Engineer: The target is a bacterial cysteine methyltransferase, and the site spans several helices and neighbouring loops. The binder is an 89-residue minibinder.

Target: METTEAHTLYDRIYAVVRQIPHRQVATYGQIAAIVGNCTARVVGFAMAAVPAGTDIPWHRVLNSQGKVSDRRGGDGSIRQRHRLEDEGVHFDPHGRVDFYSVGWDGTAEEGPSA

Starting binder: SIPKASPGSVSYFRNNLEDVVDASQGGEEIPADELRLALFEFGLSEADVAEFKRLIDAVRAAPGSPQALRDAEAYVDELVARVERAQAQ

Here is the predicted structure of the unmutated complex.
Amino acid sequence: METTEAHTLYDRIYAVVRQIPHRQVATYGQIAAIVGNCTARVVGFAMAAVPAGTDIPWHRVLNSQGKVSDRRGGDGSIRQRHRLEDEGVHFDPHGRVDFYSVGWDGTAEEGPSA
Amino acid sequence: SIPKASPGSVSYFRNNLEDVVDASQGGEEIPADELRLALFEFGLSEADVAEFKRLIDAVRAAPGSPQALRDAEAYVDELVARVERAQAQ
Repeated sequence: METTEAHTLYDRIYAVVRQIPHRQVATYGQIAAIVGNCTARVVGFAMAAVPAGTDIPWHRVLNSQGKVSDRRGGDGSIRQRHRLEDEGVHFDPHGRVDFYSVGWDGTAEEGPSA
Repeated sequence: SIPKASPGSVSYFRNNLEDVVDASQGGEEIPADELRLALFEFGLSEADVAEFKRLIDAVRAAPGSPQALRDAEAYVDELVARVERAQAQ
């Protein structure tokens, strides 16, 4: 049942997402471009599939408008916003972050991030 | 052997499926392989991929059709409900 190719792609996505520094955010498209041979949409599904009990910072990945999802149902978008606010990320009255101030530039740092 | 996702993941799954519908309405073709990657992680089947693909292709072919859009969105609701039930087991 399990496809090895899907598991390997998700692991590559997660490795890039782990590089996003504390208090910074990235877009799904930015992650996809770094991973290569991957779409923003697949990155979104990978974020939704982050296993319980991991330290993968899925909450730092937002759409290109700088919003957490506020579509129908669920408290996942509330949890994502809360975690970002605890890190010091500010949302404007429209629910958007300012990528100028908190956007990740996509460069991996040597050693662990904060 | 269905993977257990984090507690908030169903609403992210829904939002990502809704993004697929929106992209299709905007003219983007979403390959079945991409849907397979997305849906299989939540224990959904090849039949689910085929049906969702058919519905979003209909949205892409007729982006102003309220019926095509309603059908695709209703199927998103169905897929999400199945995932919610599976996560509750």

Analyst: Every structure and binding effect here is a computed prediction, with nothing measured. The starting binder, our first incumbent, has no reliable placement on the target.

Engineer: F13E/I30H/E34S alters the binder's helix 1, a loop and helix 2. Before I order it, does it hurt binding?

Analyst: Yes, predicted binding suffers. Neither design docks convincingly, so contacts can't say why.

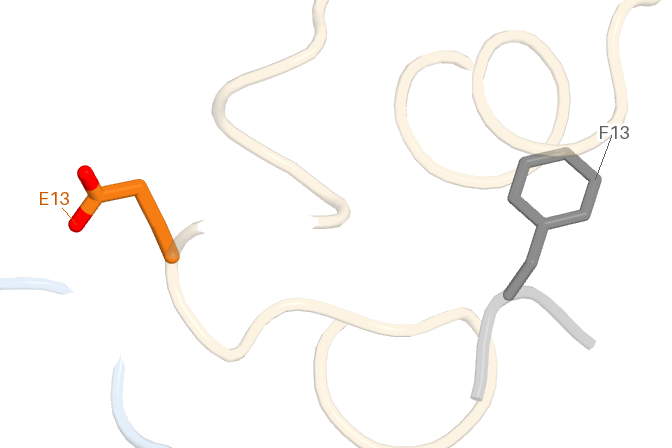
F13E, with the old binder overlaid on the new pose; old side chains are gray, new ones orange and target residues blue, though none is near enough here. In every panel, a dashed line is a polar contact in that particular model; only those that persist from model to model count as bonds in the text.

Engineer: Any benefit from G8K/E34Y/L37A/V76F, across helices 1, 2 and 4?

Analyst: None. It's a predicted liability, again without a trustworthy pose to interpret.

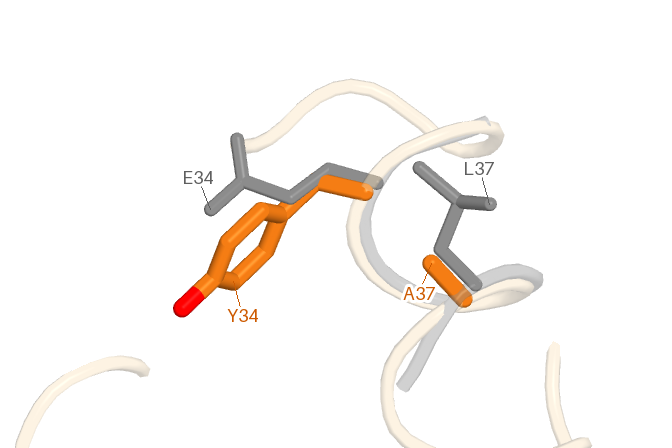
E34Y and L37A, with the old binder overlaid on the new pose and no target residue nearby.

Engineer: Would V20Y, in helix 1, hurt how the binder sticks?

Analyst: Yes, it's predicted to hurt. Placement remains uncertain, and the start stays the incumbent.

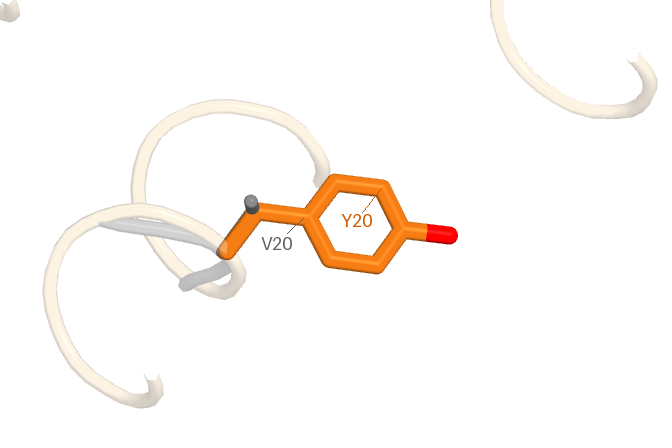
V20Y, with the old binder overlaid on the new pose and no target residue in range.

Engineer: Does the loop change E41P lose or gain affinity?

Analyst: It gains a great deal of predicted affinity and becomes the incumbent. The binder now has a defined pose, with P41 against target A49. Proline may stiffen the loop, or removing a charge may suit that nonpolar spot.

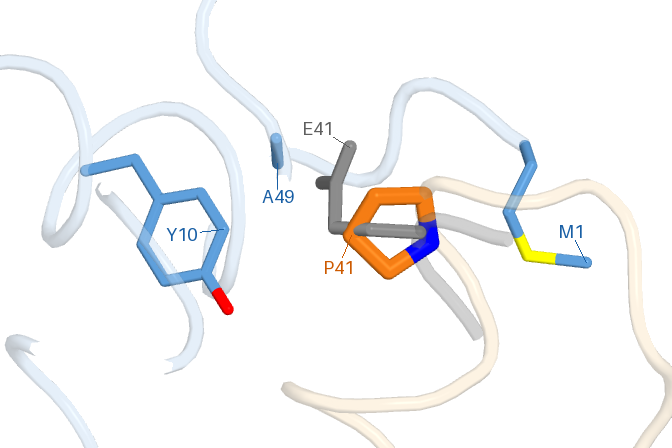
E41P beside target M1, Y10 and A49.

Engineer: Binder N15 and E18 lie against target R71, E18 pairs with target R72, and L37 meets target A6, Y10 and V42. Would N15E/E18M/L37H mature affinity?

Analyst: No, it sharply erodes predicted affinity. E15 adds a hydrogen bond to target S69, but M18 loses the salt bridge, and H37 puts a polar ring in a largely nonpolar patch. Either could be costly.

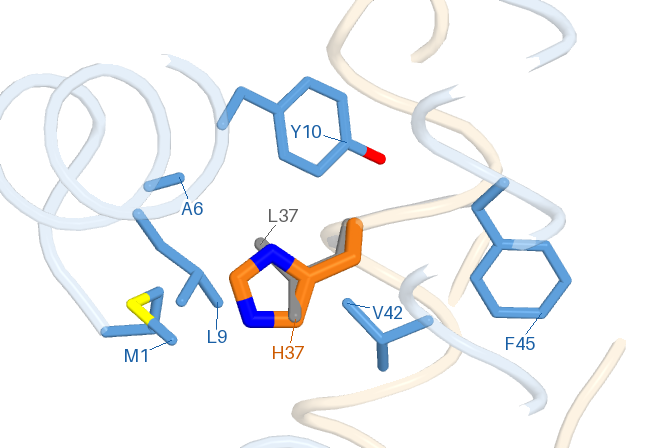
L37H among target A6, L9, Y10 and V42.

Engineer: Binder R14 sits near the like-charged target R72. I30 grazes target R41, while E34 forms a salt bridge with it. Does R14Q/I30E/E34F hurt binding?

Analyst: Yes, predicted binding suffers badly, and the pose becomes unreliable. Any relief of repulsion seems outweighed, though I can't say by which change.

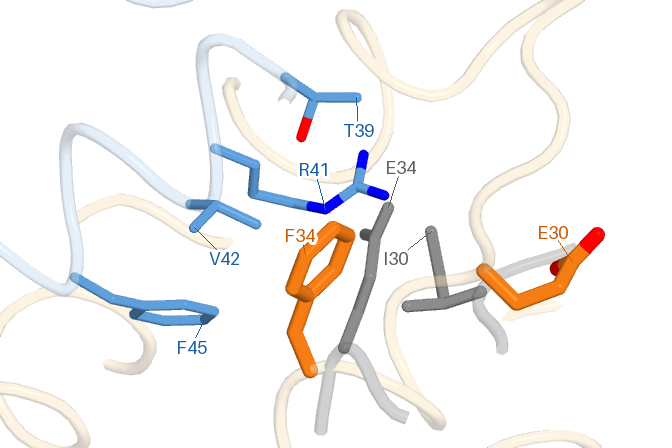
E34F and I30E near target R41, V42 and F45.

Engineer: Binder E28, in a loop, also pairs with target R41, while I2 has no lasting contact. Any benefit from I2V/E28N/E34L?

Analyst: None, it's a modelled liability. Both salt bridges to target R41 disappear, and L34 only brushes target V42 and F45. That arginine probably needs an acidic partner.

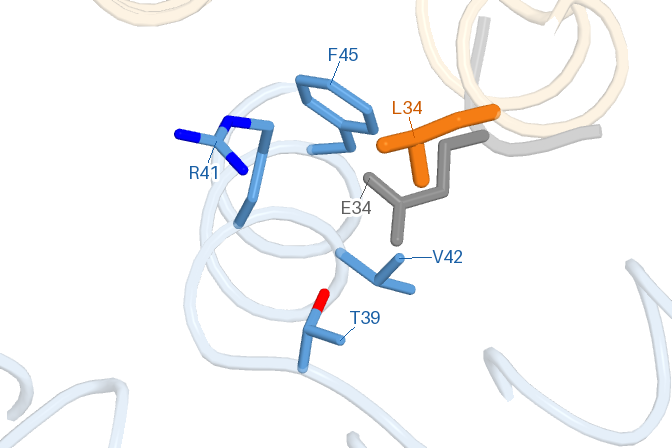
E34L near target R41, V42 and F45.

Engineer: Binder S9 skims target A48, and E18, D19 and E28 pair with target R72, R71 and R41 respectively. Would S9T/E18A/D19A/E28L hurt?

Analyst: Yes, it's predicted to hurt severely. T9 settles against target A48, but those salt bridges vanish and the pose moves. Stripping acids from an arginine-rich interface is the likely cost.

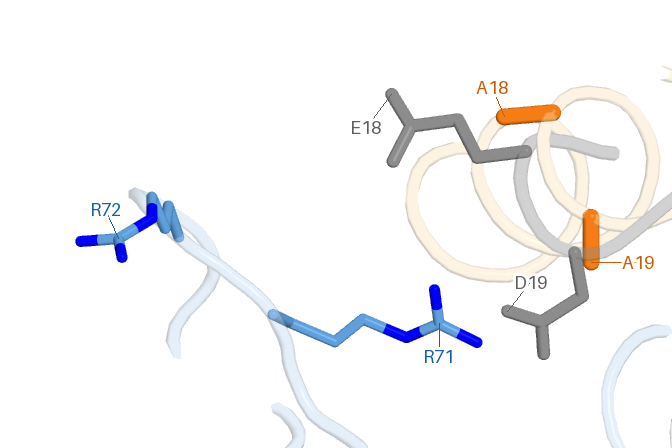
E18A and D19A opposite target R71 and R72.

Engineer: Binder S1 has no steady contact, A5 grazes target V50 and A52, and N16 hydrogen-bonds to target G44's backbone. Does S1E/A5S/N16D lose or gain affinity?

Analyst: It loses predicted affinity. D16 retains contact with target F45 but drops the hydrogen bond, perhaps because aspartate cannot donate one to a backbone carbonyl.

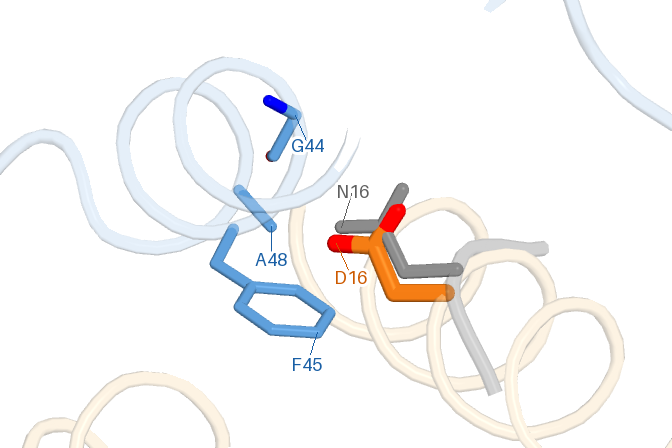
N16D beside target G44, F45 and A48.

Engineer: Binder S6 bonds backbone to backbone with target V50. Y12 lies against target A48 and W58 and hydrogen-bonds to target G76 and Q80. E34 still pairs with target R41. Would S6H/Y12M/E34S mature affinity?

Analyst: Yes, predicted affinity improves, and all three changes join the incumbent. H6 keeps the backbone bond, adds a hydrogen bond to target M47's backbone and rests on target V50 and W58. M12 fits against target M47, A48 and W58. Together, these may outweigh the lost tyrosine bonds and E34 salt bridge.

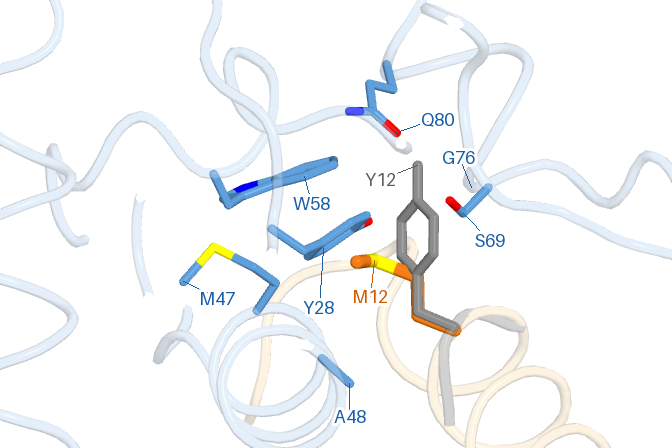
Y12M among target M47, A48, W58, G76 and Q80.

Engineer: Binder V20 rests on target F45. Before I order V20Q, does it hurt binding?

Analyst: Yes, modelled binding suffers. Q20 keeps that contact and hydrogen-bonds to target R41, and binder S11 gains a bond to target D70, but L37 loses its packing against target Y10. The new bonds may not repay burying a polar amide.

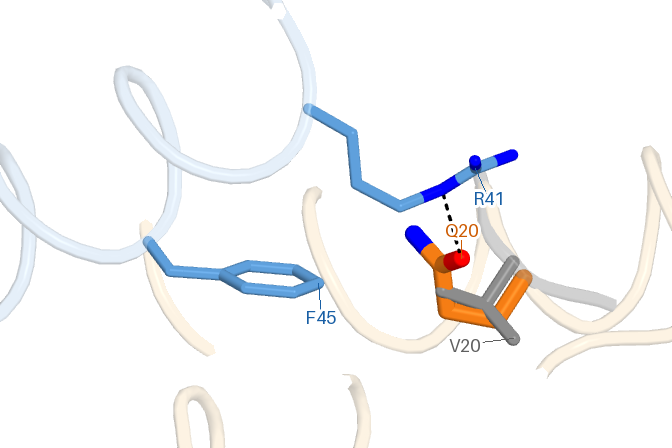
V20Q beside target R41 and F45.

Engineer: Binder A23, in helix 1, hardly reaches target R41. Any benefit from A23W?

Analyst: None, it's a predicted liability. Tryptophan does lie against that arginine, so the contacts don't explain the loss.

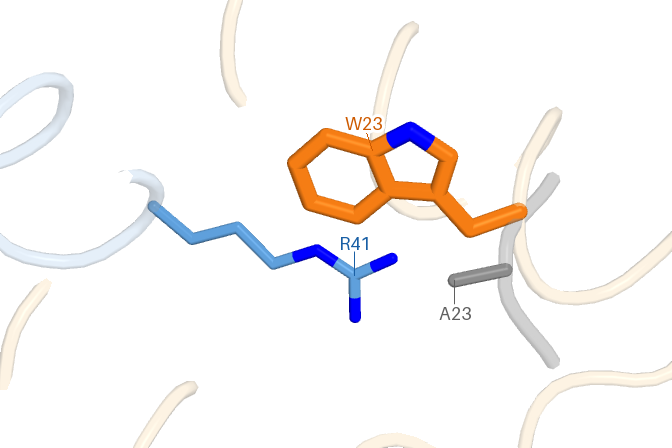
A23W beside target R41.

Engineer: Binder P3 and R36 lack steady contacts, A5 skims target A48 through A52, and F42 rests on target A48 and A49. Would P3A/A5L/R36P/F42L hurt?

Analyst: No, it's expected to help, and this becomes the incumbent. L5 and L42 meet target A49, and P36 meets target M1. Binder K4 now leans on target A52, and F13 and L17 on target F45, while N15, L37 and P41 lose packing against target R71, Y10 and A49 respectively. Better nonpolar coverage may explain the gain, but no single change can take the credit.

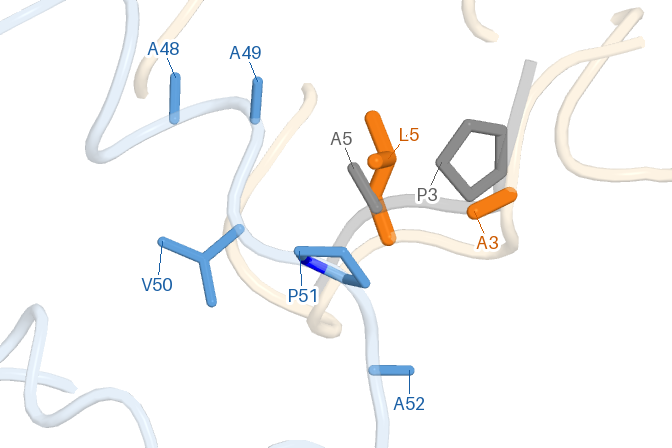
A5L and P3A near target A48 through A52.

Engineer: Binder L17 now covers target F45, E28 pairs with target R41, and F40 brushes target M1 through T3. Does L17K/E28Q/F40W lose or gain affinity?

Analyst: It loses heavily in the prediction, leaving no dependable pose. Putting a charge on a nonpolar patch while removing a salt bridge could be responsible.

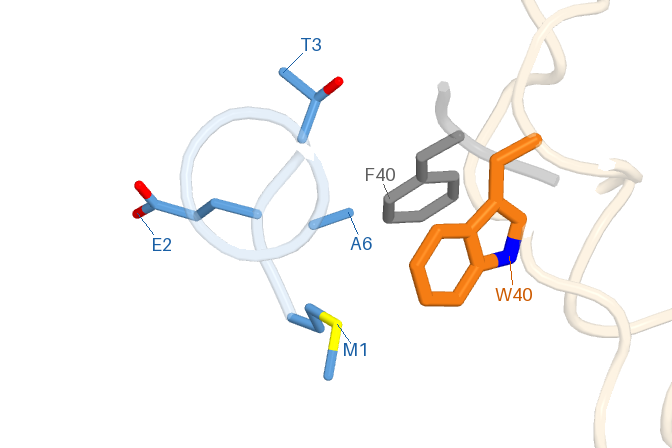
F40W overlaid on the earlier design's pose, near target M1, E2, T3 and A6.

Engineer: Binder N16 bonds to target G44, D22 pairs with target R71, F40 skims the target's N-terminus, and P41 sits against target A6 and Y10. Would N16H/D22E/F40I/P41K mature affinity?

Analyst: No, predicted affinity falls steeply and docking becomes uncertain. Losing P41 is a plausible cause, given its earlier effect alone, though the other changes may contribute.

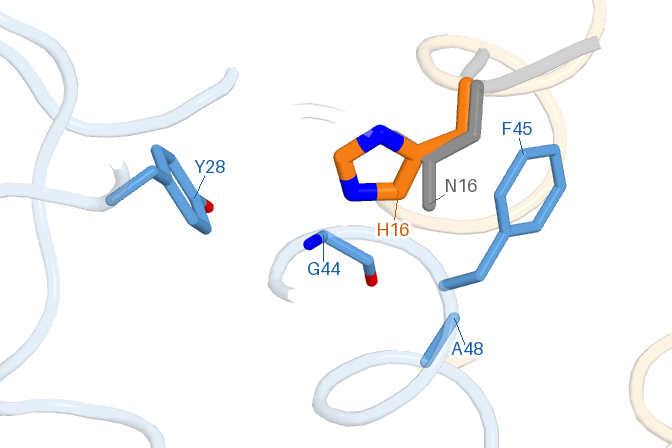
N16H near target Y28, G44, F45 and A48.

Engineer: Binder H6 engages target M47, V50 and W58, while N15 and N16 hydrogen-bond to target D70 and G44 respectively. Does H6N/N15E/N16Q hurt binding?

Analyst: Yes, predicted binding suffers greatly. The binder shifts, its bonds to target M47, D70 and G44 go, and K4 stops packing against target A52. E15 may be repelled by target D70, and Q16 may be too long for the backbone bond.

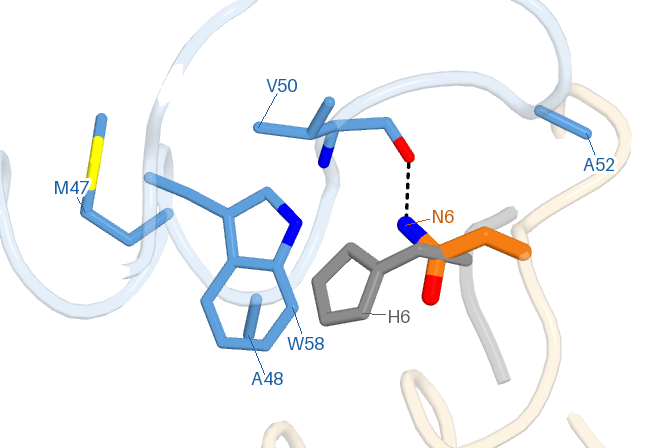
H6N beside target M47, V50, A52 and W58.

Engineer: Which design is best overall?

Analyst: The incumbent carrying P3A/A5L/S6H/Y12M/E34S/R36P/E41P/F42L. It is predicted to bind far better than the start, with a confidently modelled interface.

Its sequence: SIAKLHPGSVSMFRNNLEDVVDASQGGEEIPADSLPLALFPLGLSEADVAEFKRLIDAVRAAPGSPQALRDAEAYVDELVARVERAQAQ

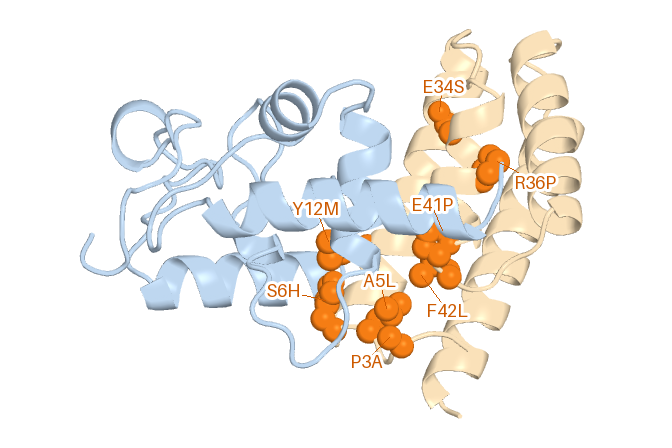
The final complex, with the target pale blue, the binder pale orange and side chains that differ from the start as orange spheres.

Engineer: What does this target want from a binder?

Analyst: The predictions favor a nonpolar centre with acidic partners for the surrounding arginines. Binder F13, L17 and V20 cover target F45, H6 and M12 meet target W58, and L5 and L42 meet target A49. L37 and P41 sit by target A6, and that proline is the only gain isolated to one change. Binder E28 and D22 pair with target R41 and R71, while the short amides N15 and N16 hydrogen-bond to target D70 and G44.

The predictions argue against glutamine at binder position 20 and tryptophan at 23, despite their added contacts. They also disfavor neutralizing E28, replacing N15 or N16, and putting polar side chains at 17 or 37, although that evidence comes only from combined changes.